Engineer: What surface does this minibinder cover on its target, a bacterial haloalkane dehalogenase?

The target sequence is: MTVAQRPGWVDDKLFPFESRFLDVDGNSVHYVDEGAGPTLLFLHGNPTWSFVYRDVIAALRNEFRCVAIDYPGFGLSAARSGYRFLPLEHARVTAAVIEALGLSGITLVVHDWGGPIGLAAAQQHPAAVDRLVVANTAAWPIDALRVQVMSHVVGGPIGRLLIRQLNLFVNAMIPAGHRLTKLSAEEMAHYRQALDSPARREGSAVFPREITGSRAFLADVEAGLPSLAALPALIIWGDGDIAFGDEELRRWESILADHQTVVVEGAGHFVQSDAPARFAAAIRDWYGS

The starting binder is: GRRGRGKTEDKINSPEGKASRRFAEQLIEMFKKTKGEDAKEALKILVYLALINDDPFDDLLDVSEENAENENAKTLYLILKKLAEQ

Folding the sequences together gives this model.
């Protein structure tokens, strides 16, 4: 039996949270559960983990209960044998964590792949989720050429080889997604160490392929969006993001009937760590309004 | 604005700047060994990385130039040089 423990490479100054572990269908799911008050549930995308929300959690845990999970194959989580890292499977794990922790009154905070994954989980637990925060994400099949090219090229055999062998997604996409700040070597180490071998990078390699490969999953999430459309929503958008642009932002505004939009000018794709103070303030101000 | 310009010596010599350069070197070494259809796909990926990234663009431009005796690296260099001139 493998005992889940927080590895020594995690810097307590950068990640000053208690690491907790939950068994979900044989997966060891790492999570943090910090603070008290109304519940925020933070969901990451590719190739990050709860670390991407570290500064937002540190800013908000005095006023909110901040919960963040790592999908199996990411961060400090460990996938069971046979886990395929499909977005549908990550959504099932997320739904199971909501149930196992008895979470209710959730403000769901989603980014990147955490959008479709989190909203799929919310559709399974509609009574548990009261509010949405969507940041630089989409929850539908994207037909735009730029996305199709990325999925077929980076998600193809050569792209997956580069991700597995050279950690392409961490080494290239994380720096590219920070335009207002530069991550320190110590901060980058938390992404590199979490994905420090070809075997650990399988989940990260699967995501680009699944932009097109999980079309049925994305279509199902899209079909369920009307059930969430009336929830109070905050849209936080880094306008320096080349992956999710104005088209995706406008679509969220058209879907989410009760929304407020905060554009973080110049911020890249990882808006929650490129502009964490703005991200946290947007949530605080919107929630109290 | 960062196409072949703008990196400071402090940024280049930082631990992260050195890591970024090492990553570009690893990419080019793997790319030099690819052939046929695999080389075409790798080229697309490397050009895509260059278009969306500041530091990898500069590093890939420099390293591809340094390796331009190899036909794959030469092709990448010429593409990135043209993009840097725009």
């Amino acid at each position: 039996m493998t005992v889940a423990q927080r590895p020594g490479w995690v810097d307590d100054k950068l990640f000053p949270f208690e690491s907790r572990f939950l068994d979900v269908d044989g997966n060891s799911v790492h999570y943090v559960d910090e603070g008290a008050g109304p519940t925020l549930l933070f969901l990451h995308g590719n190739p990050t983990w709860s670390f991407v929300y570290r500064d937002v959690i540190a800013a908000l845990r005095n006023e909110f209960r901040c919960v963040a999970i790592d999908y199996p194959g990411f961060g400090l989580s460990a996938a069971r044998s046979g886990y395929r890292f499909l977005p549908l499977e990550h959504a099932r794990v997320t739904a199971a964590v909501i149930e196992a922790l008895g979470l209710s009154g959730i403000t769901l905070v989603v980014h990147d792949w955490g959008g479709p994954i989190g909203l799929a989980a919310a559709q399974q637990h509609p009574a548990a989720v009261d509010r949405l925060v969507v940041a630089n994400t989409a929850a539908w099949p994207i037909d735009a050429l730029r996305v199709q090219v990325m999925s077929h090229v980076v998600g193809g055999p050569i792209g997956r080889l580069l991700i597995r062998q050279l950690n392409l997604f961490v080494n290239a996409m994380i720096p590219a997604g920070h335009r207002l700040t530069k991550l320190s070597a110590e901060e980058m180490a938390h992404y590199r160490q979490a994905l420090d071998s070809p075997a650990r990078r399988e989940g990260s390699a699967v995501f680009p392929r699944e932009i097109t490969g999980s079309r049925a999953f994305l279509a199902d999430v899209e079909a369920g969006l009307p059930s969430l459309a009336a929830l109070p929503a905050l849209i936080i958008w880094g306008d320096g993001d080349i992956a999710f642009g104005d088209e995706e932002l406008r679509r969220w505004e058209s879907i989410l009937a009760d929304h407020q939009t905060v554009v973080v000018e110049g911020a890249g794709h990882f808006v929650q760590s490129d502009a964490p103070a703005r991200f946290a303030a947007a949530i605080r101000d919107w929630y109290g309004s | 604005g960062r196409r072949g310009r703008g990196k400071t010596e402090d940024k280049i010599n930082s631990p992260e700047g050195k890591a970024s350069r090492r990553f570009a070197e690893q990419l080019i070494e793997m790319f030099k060994k690819t052939k046929g259809e695999d080389a075409k796909e790798a080229l697309k990926i490397l050009v895509y990385l260059a278009l969306i990234n500041d530091d990898p663009f500069d590093d890939l431009l420099d390293v591809s130039e340094e390796n331009a005796e190899n036909e794959n690296a030469k092709t990448l260099y010429l593409i990135l040089k043209k993009l840097a001139e725009q």

Analyst: Mostly a greasy helical patch, including target V153, I158, L162, L166, L168 and M173, with positively charged K182 and R192 toward one end. The binder's second and third helices cover most of it. All structures and binding effects here are predictions, not experimental findings.

Engineer: Trial 1 is M to I at position 30, in the binder's second helix, where methionine rests on target L162 and L166. Should I prioritize it?

Analyst: No, predicted binding falls, so the starting design remains the incumbent. No reliable bound arrangement emerges. Shorter, branched isoleucine may lack methionine's reach.

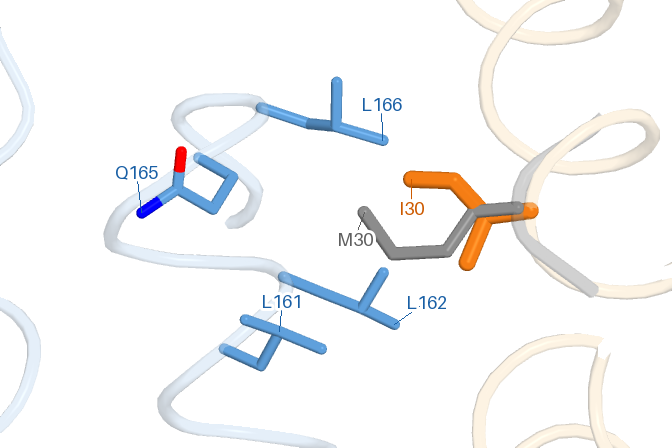
M to I at position 30 near target L162 and L166, with the old side chain gray, the new one orange and target residues blue. The close-ups each come from a single predicted structure, whose polar contacts are dashed; a bond that most other predictions lack is treated as absent in the text.

Engineer: Trial 2 pairs I to V at position 45 with D to S at 55. Third-helix I45 touches target V153, I158 and L162, while fourth-helix D55 forms a salt bridge with K182. Which way does affinity shift?

Analyst: Sharply upward in the prediction, and both mutations carry forward. V45 keeps target V153 and L162, S55 has no lasting contact, and binder Y48 gains target V149. Smaller valine may let the helix settle better, though neither mutation is isolated.

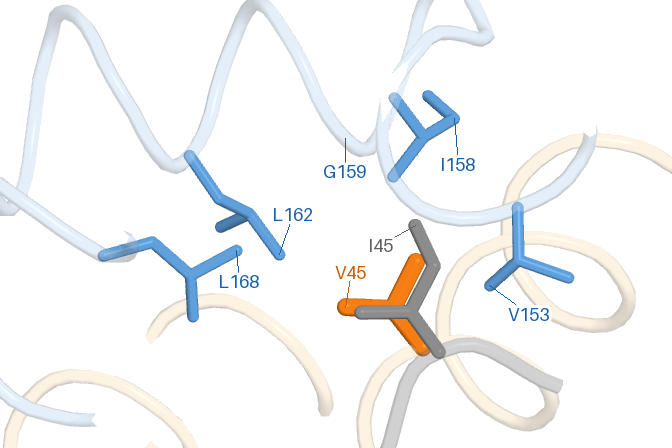
I to V at position 45, with target V153, I158 and L162.

Engineer: Trial 3 combines F to M at position 23, Q to M at 26, Y to I at 48 and N to L at 53. On the target, position 23 contacts L166, L168 and N171; 26 contacts L166; 48 covers V149, M150, V153, V154 and M173; and 53 touches A176 and hydrogen-bonds to A172's backbone. Is the interaction likely reinforced?

Analyst: No, it is predicted to be badly undermined, with no dependable placement. Losing two aromatic rings and a hydrogen-bonding amide could each contribute.

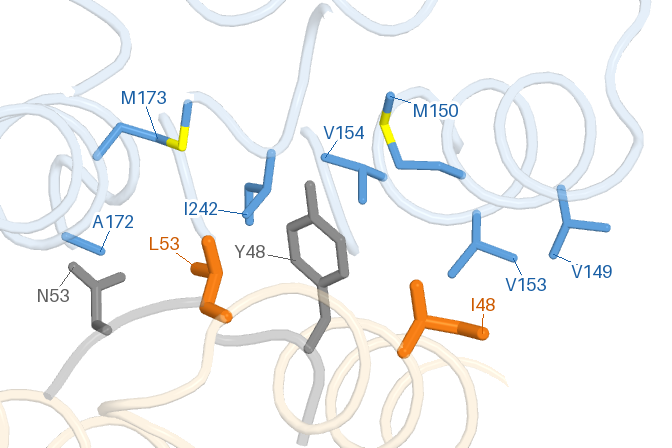
Y to I at position 48 and N to L at 53, with target M150, V154, A172 and M173.

Engineer: Trial 4 is A to K at position 19, a second-helix residue grazing target R192. Could it cost some grip?

Analyst: Yes, the modelled grip loosens greatly, leaving the complex uncertain. A long, positive lysine may crowd and repel that arginine.

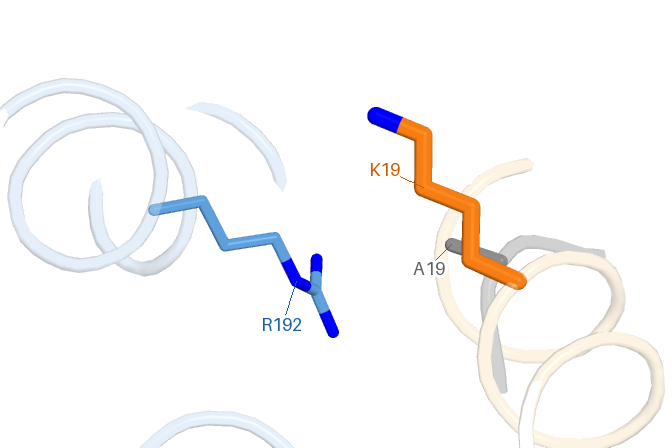
A to K at position 19 beside target R192.

Engineer: Trial 5 is A to F at position 42, in the third helix, where alanine just brushes target I158. Does it deserve priority?

Analyst: Yes, predicted binding rises greatly, making this the incumbent. F42 lies against target I158 and L162, although binder M30 loses target L161 and L162. The ring probably fills hydrophobic space that alanine leaves empty.

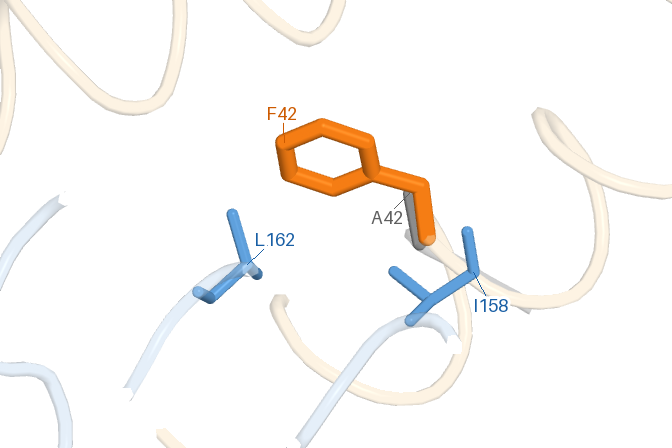
A to F at position 42, with target I158 and L162.

Engineer: Trial 6 takes Q to M at position 26, D to H at 38, F to L at 42 and N to E at 53. The old residues touch, respectively, target L166, I158, the I158 and L162 pair, and A176. Where does affinity go?

Analyst: Steeply downward, as computed, with no convincing docking. Removing the recently added ring is a plausible cause, but the other mutations may share the blame.

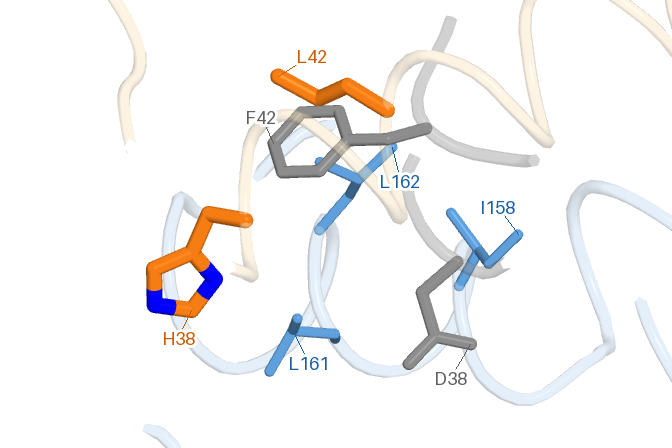
F to L at position 42 and D to H at 38, with target I158, L161 and L162.

Engineer: Trial 7 has F to S at position 23 and I to K at 52. F23 sits on target L166, L168 and N171, and third-helix I52 on M173 and I242. Does this reinforce the interaction?

Analyst: No, the prediction is a much weaker interaction without a clear binding mode. Both mutations put polar groups against greasy surfaces, which probably hurts packing.

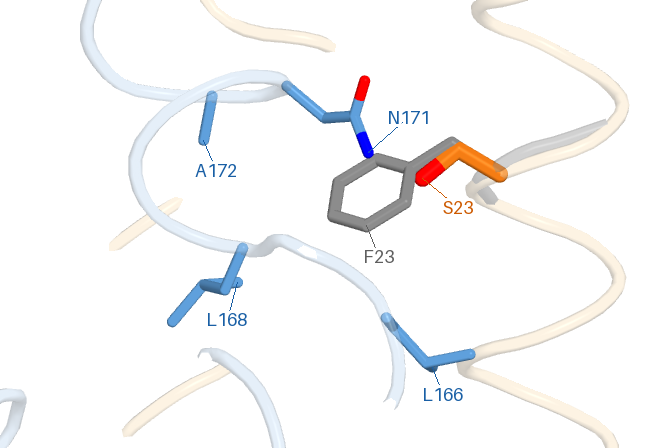
F to S at position 23, overlaid on the incumbent's pose near target L166, L168 and N171.

Engineer: Trial 8 is K to E at position 11, in the first helix, where lysine skims target K182. Might the grip suffer?

Analyst: No, the expected grip stays about the same, and the incumbent keeps K11. E11 forms a salt bridge with target K182, but competition from water may offset the benefit.

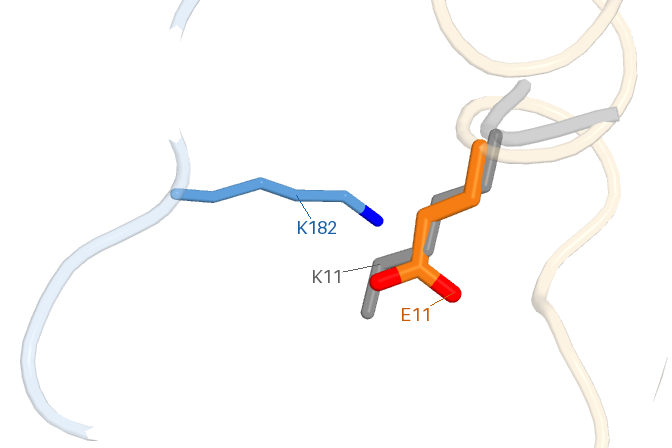
K to E at position 11 beside target K182.

Engineer: Trial 9 brings K to R at position 7, S to M at 20, L to V at 49 and S to D at 55. Only third-helix L49 has a consistent contact, with target L168. Should I prioritize this set?

Analyst: Yes, predicted binding rises, and all four carry forward. R7 makes no stable contact, M20 grazes target N171 and R192, V49 meets A172, and D55 restores the bridge to K182. Binder N53 gains a hydrogen bond to target A176's backbone, while Y48 loses target V153. The added polar contacts may help, but no single mutation can take credit.

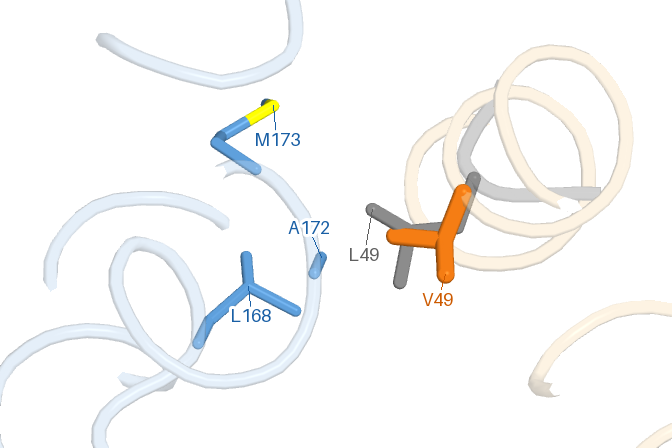
L to V at position 49, with target L168, A172 and M173.

Engineer: Trial 10 is L to H at position 27 plus E to F at 41. L27 lies on target L162 and L166, and E41 on I158. Which direction do you predict for affinity?

Analyst: Far downward, with no trustworthy predicted complex. Polar histidine may suit the leucines poorly, or phenylalanine may crowd the surface around target I158.

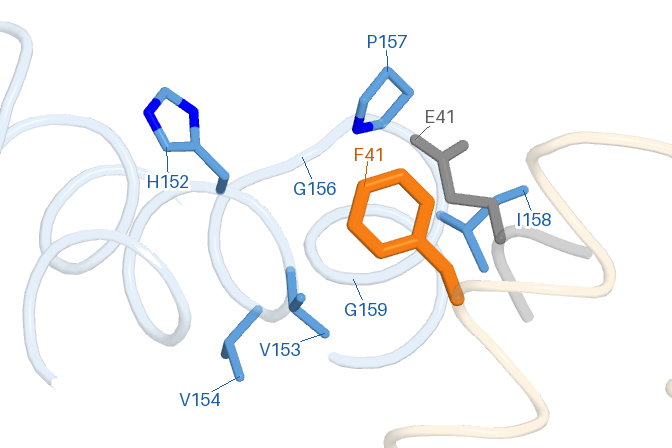
E to F at position 41, overlaid on the incumbent's pose near target V153, P157 and I158.

Engineer: Trial 11 is E to Y at position 16. This second-helix glutamate touches target A185 and M188 and forms a salt bridge with R192. Is the interaction likely strengthened?

Analyst: No, it is predicted to weaken greatly. Y16 touches target K182 instead, and binder Y48 regains target V149. Those contacts apparently cannot replace the charge pair and its neighbouring packing.

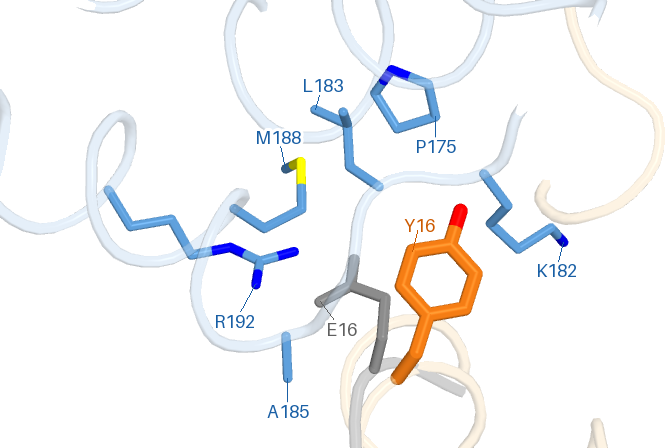
E to Y at position 16, with target K182, A185, M188 and R192.

Engineer: Trial 12 joins K to E at position 11 with M to F at 30. K11 now sits against the like-charged target K182, and M30 against L166. Could the binder lose grip?

Analyst: Yes, the computed grip loosens severely, and its placement becomes uncertain. Since E11 makes little difference in trial 8, a rigid ring at 30 is the likelier cause, though the incumbent has since changed.

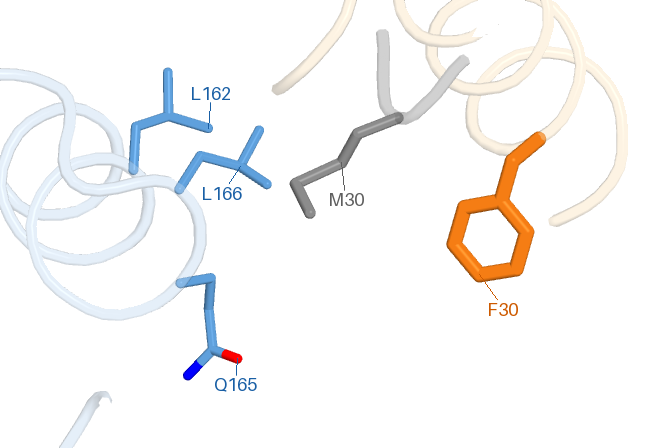
M to F at position 30, overlaid on the incumbent's pose near target L162, Q165 and L166.

Engineer: Trial 13 is V to I at position 49, where valine touches target A172. Is it worth prioritizing?

Analyst: Not particularly; predicted binding is about unchanged, so V49 stays. Isoleucine reaches target L168 as well as A172, suggesting room for another carbon but little reward for it.

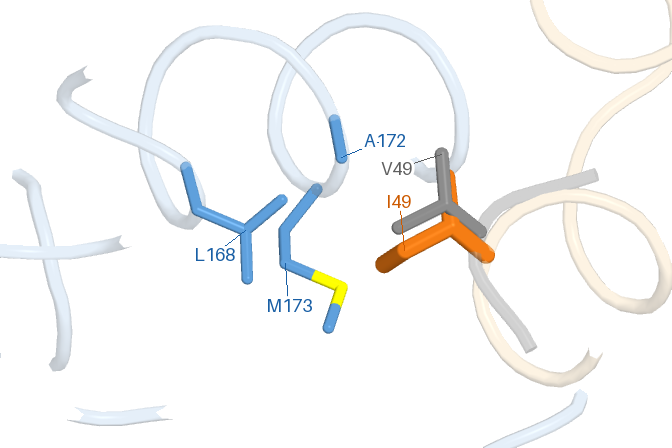
V to I at position 49, with target L168 and A172.

Engineer: Trial 14 makes F to D at position 23, L to V at 27, E to S at 41 and Y to I at 48. F23 and L27 together cover target L162, L166, L168 and N171; E41 meets I158; and Y48 covers M150, V154 and M173. How does affinity move?

Analyst: Predicted affinity drops heavily, with no settled binding geometry. Every side chain shrinks and a charge faces the leucines, probably eroding packing along both helices.

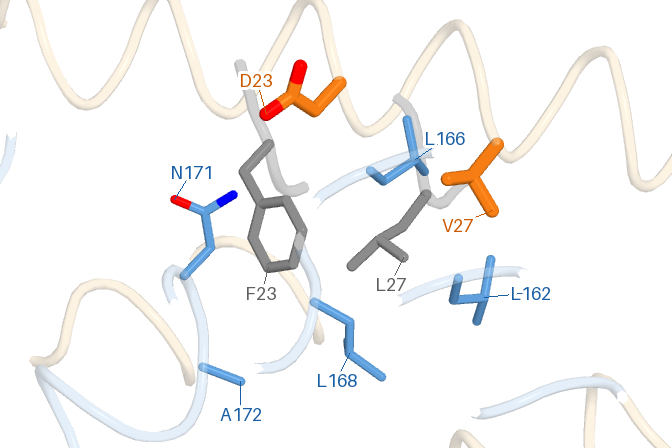
F to D at position 23 and L to V at 27, overlaid on the incumbent's pose near target L162, L166 and L168.

Engineer: Trial 15 has P to A at position 15, E to D at 16, E to L at 41 and N to D at 53. P15 brushes target A185; E16 engages A185, M188 and R192; E41 touches I158; and loop residue N53 hydrogen-bonds to the backbone of A172 and A176. Is reinforcement likely?

Analyst: No, the modelled interaction is strongly undermined, and no reliable fit appears. D16 may fall short of target R192, and D53 lacks asparagine's hydrogen-bond donor, but the effects cannot be separated.

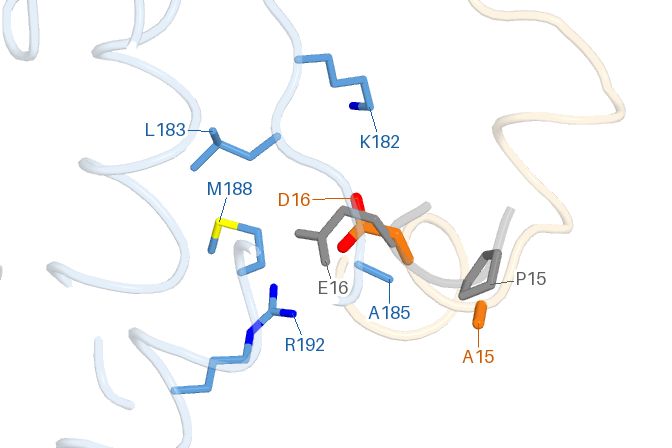
E to D at position 16 and P to A at 15, with target A185, M188 and R192.

Engineer: Trial 16 uses V to K at position 45, Y to I at 48, I to F at 52 and D to Q at 55. V45 contacts target V153 and L162; Y48 meets M150, V154 and M173; I52 meets M173, A176 and I242; and D55 pairs with K182. Could this cost grip?

Analyst: Yes, the predicted grip is far looser, without a credible bound structure. Burying lysine among hydrophobic residues may be costly, as may reshaping the packing and removing the charge pair.

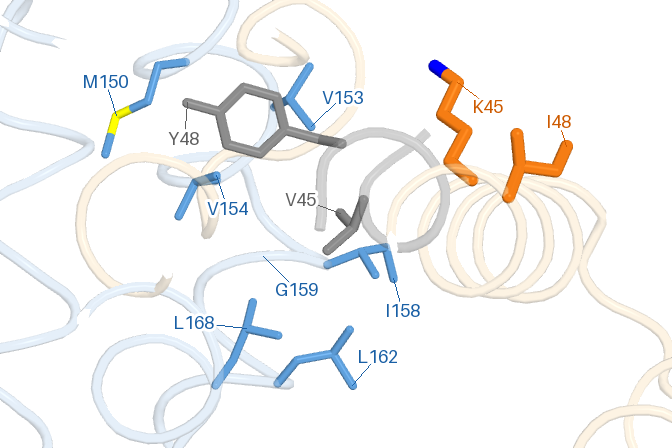
V to K at position 45 and Y to I at 48, overlaid on the incumbent's pose near target M150, V153, V154 and L162.

Engineer: Which design ranks highest, and what does this target want?

Analyst: The trial 9 design, which ranks far above the start and has a confidently predicted interface. It carries R7, M20, F42, V45 and V49, with D55 restored.

Its sequence is: GRRGRGRTEDKINSPEGKAMRRFAEQLIEMFKKTKGEDAKEFLKVLVYVALINDDPFDDLLDVSEENAENENAKTLYLILKKLAEQ

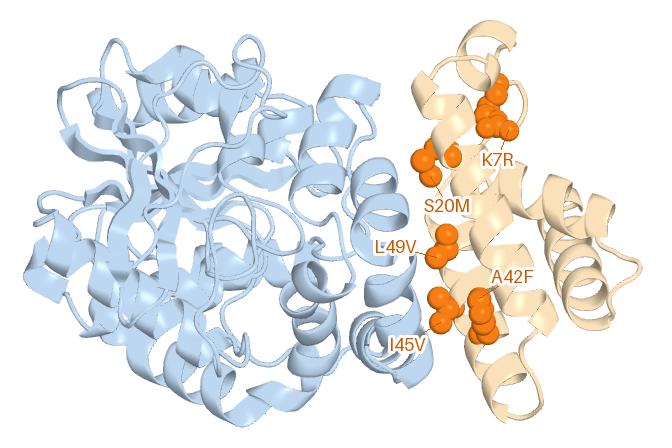
The final complex, with the target pale blue, the binder pale orange and side chains differing from the start as orange spheres.

Analyst: The predictions favor a fitted hydrophobic face: binder F23, L27 and flexible M30 over the target's leucines, F42 on I158 and L162, and Y48 and I52 around M173. Compact valine suits position 45, and valine or isoleucine suits 49. Around that face, they favor binder E16 and D55 opposite target R192 and K182, and N53's amide against the target backbone. Single mutations support E16, M30 and F42, while most other preferences rest on contacts and grouped changes. The predictions argue against lysine at 19, branched or aromatic replacements at 30, and trading the hydrophobic face's rings and aliphatic side chains for polar or charged ones.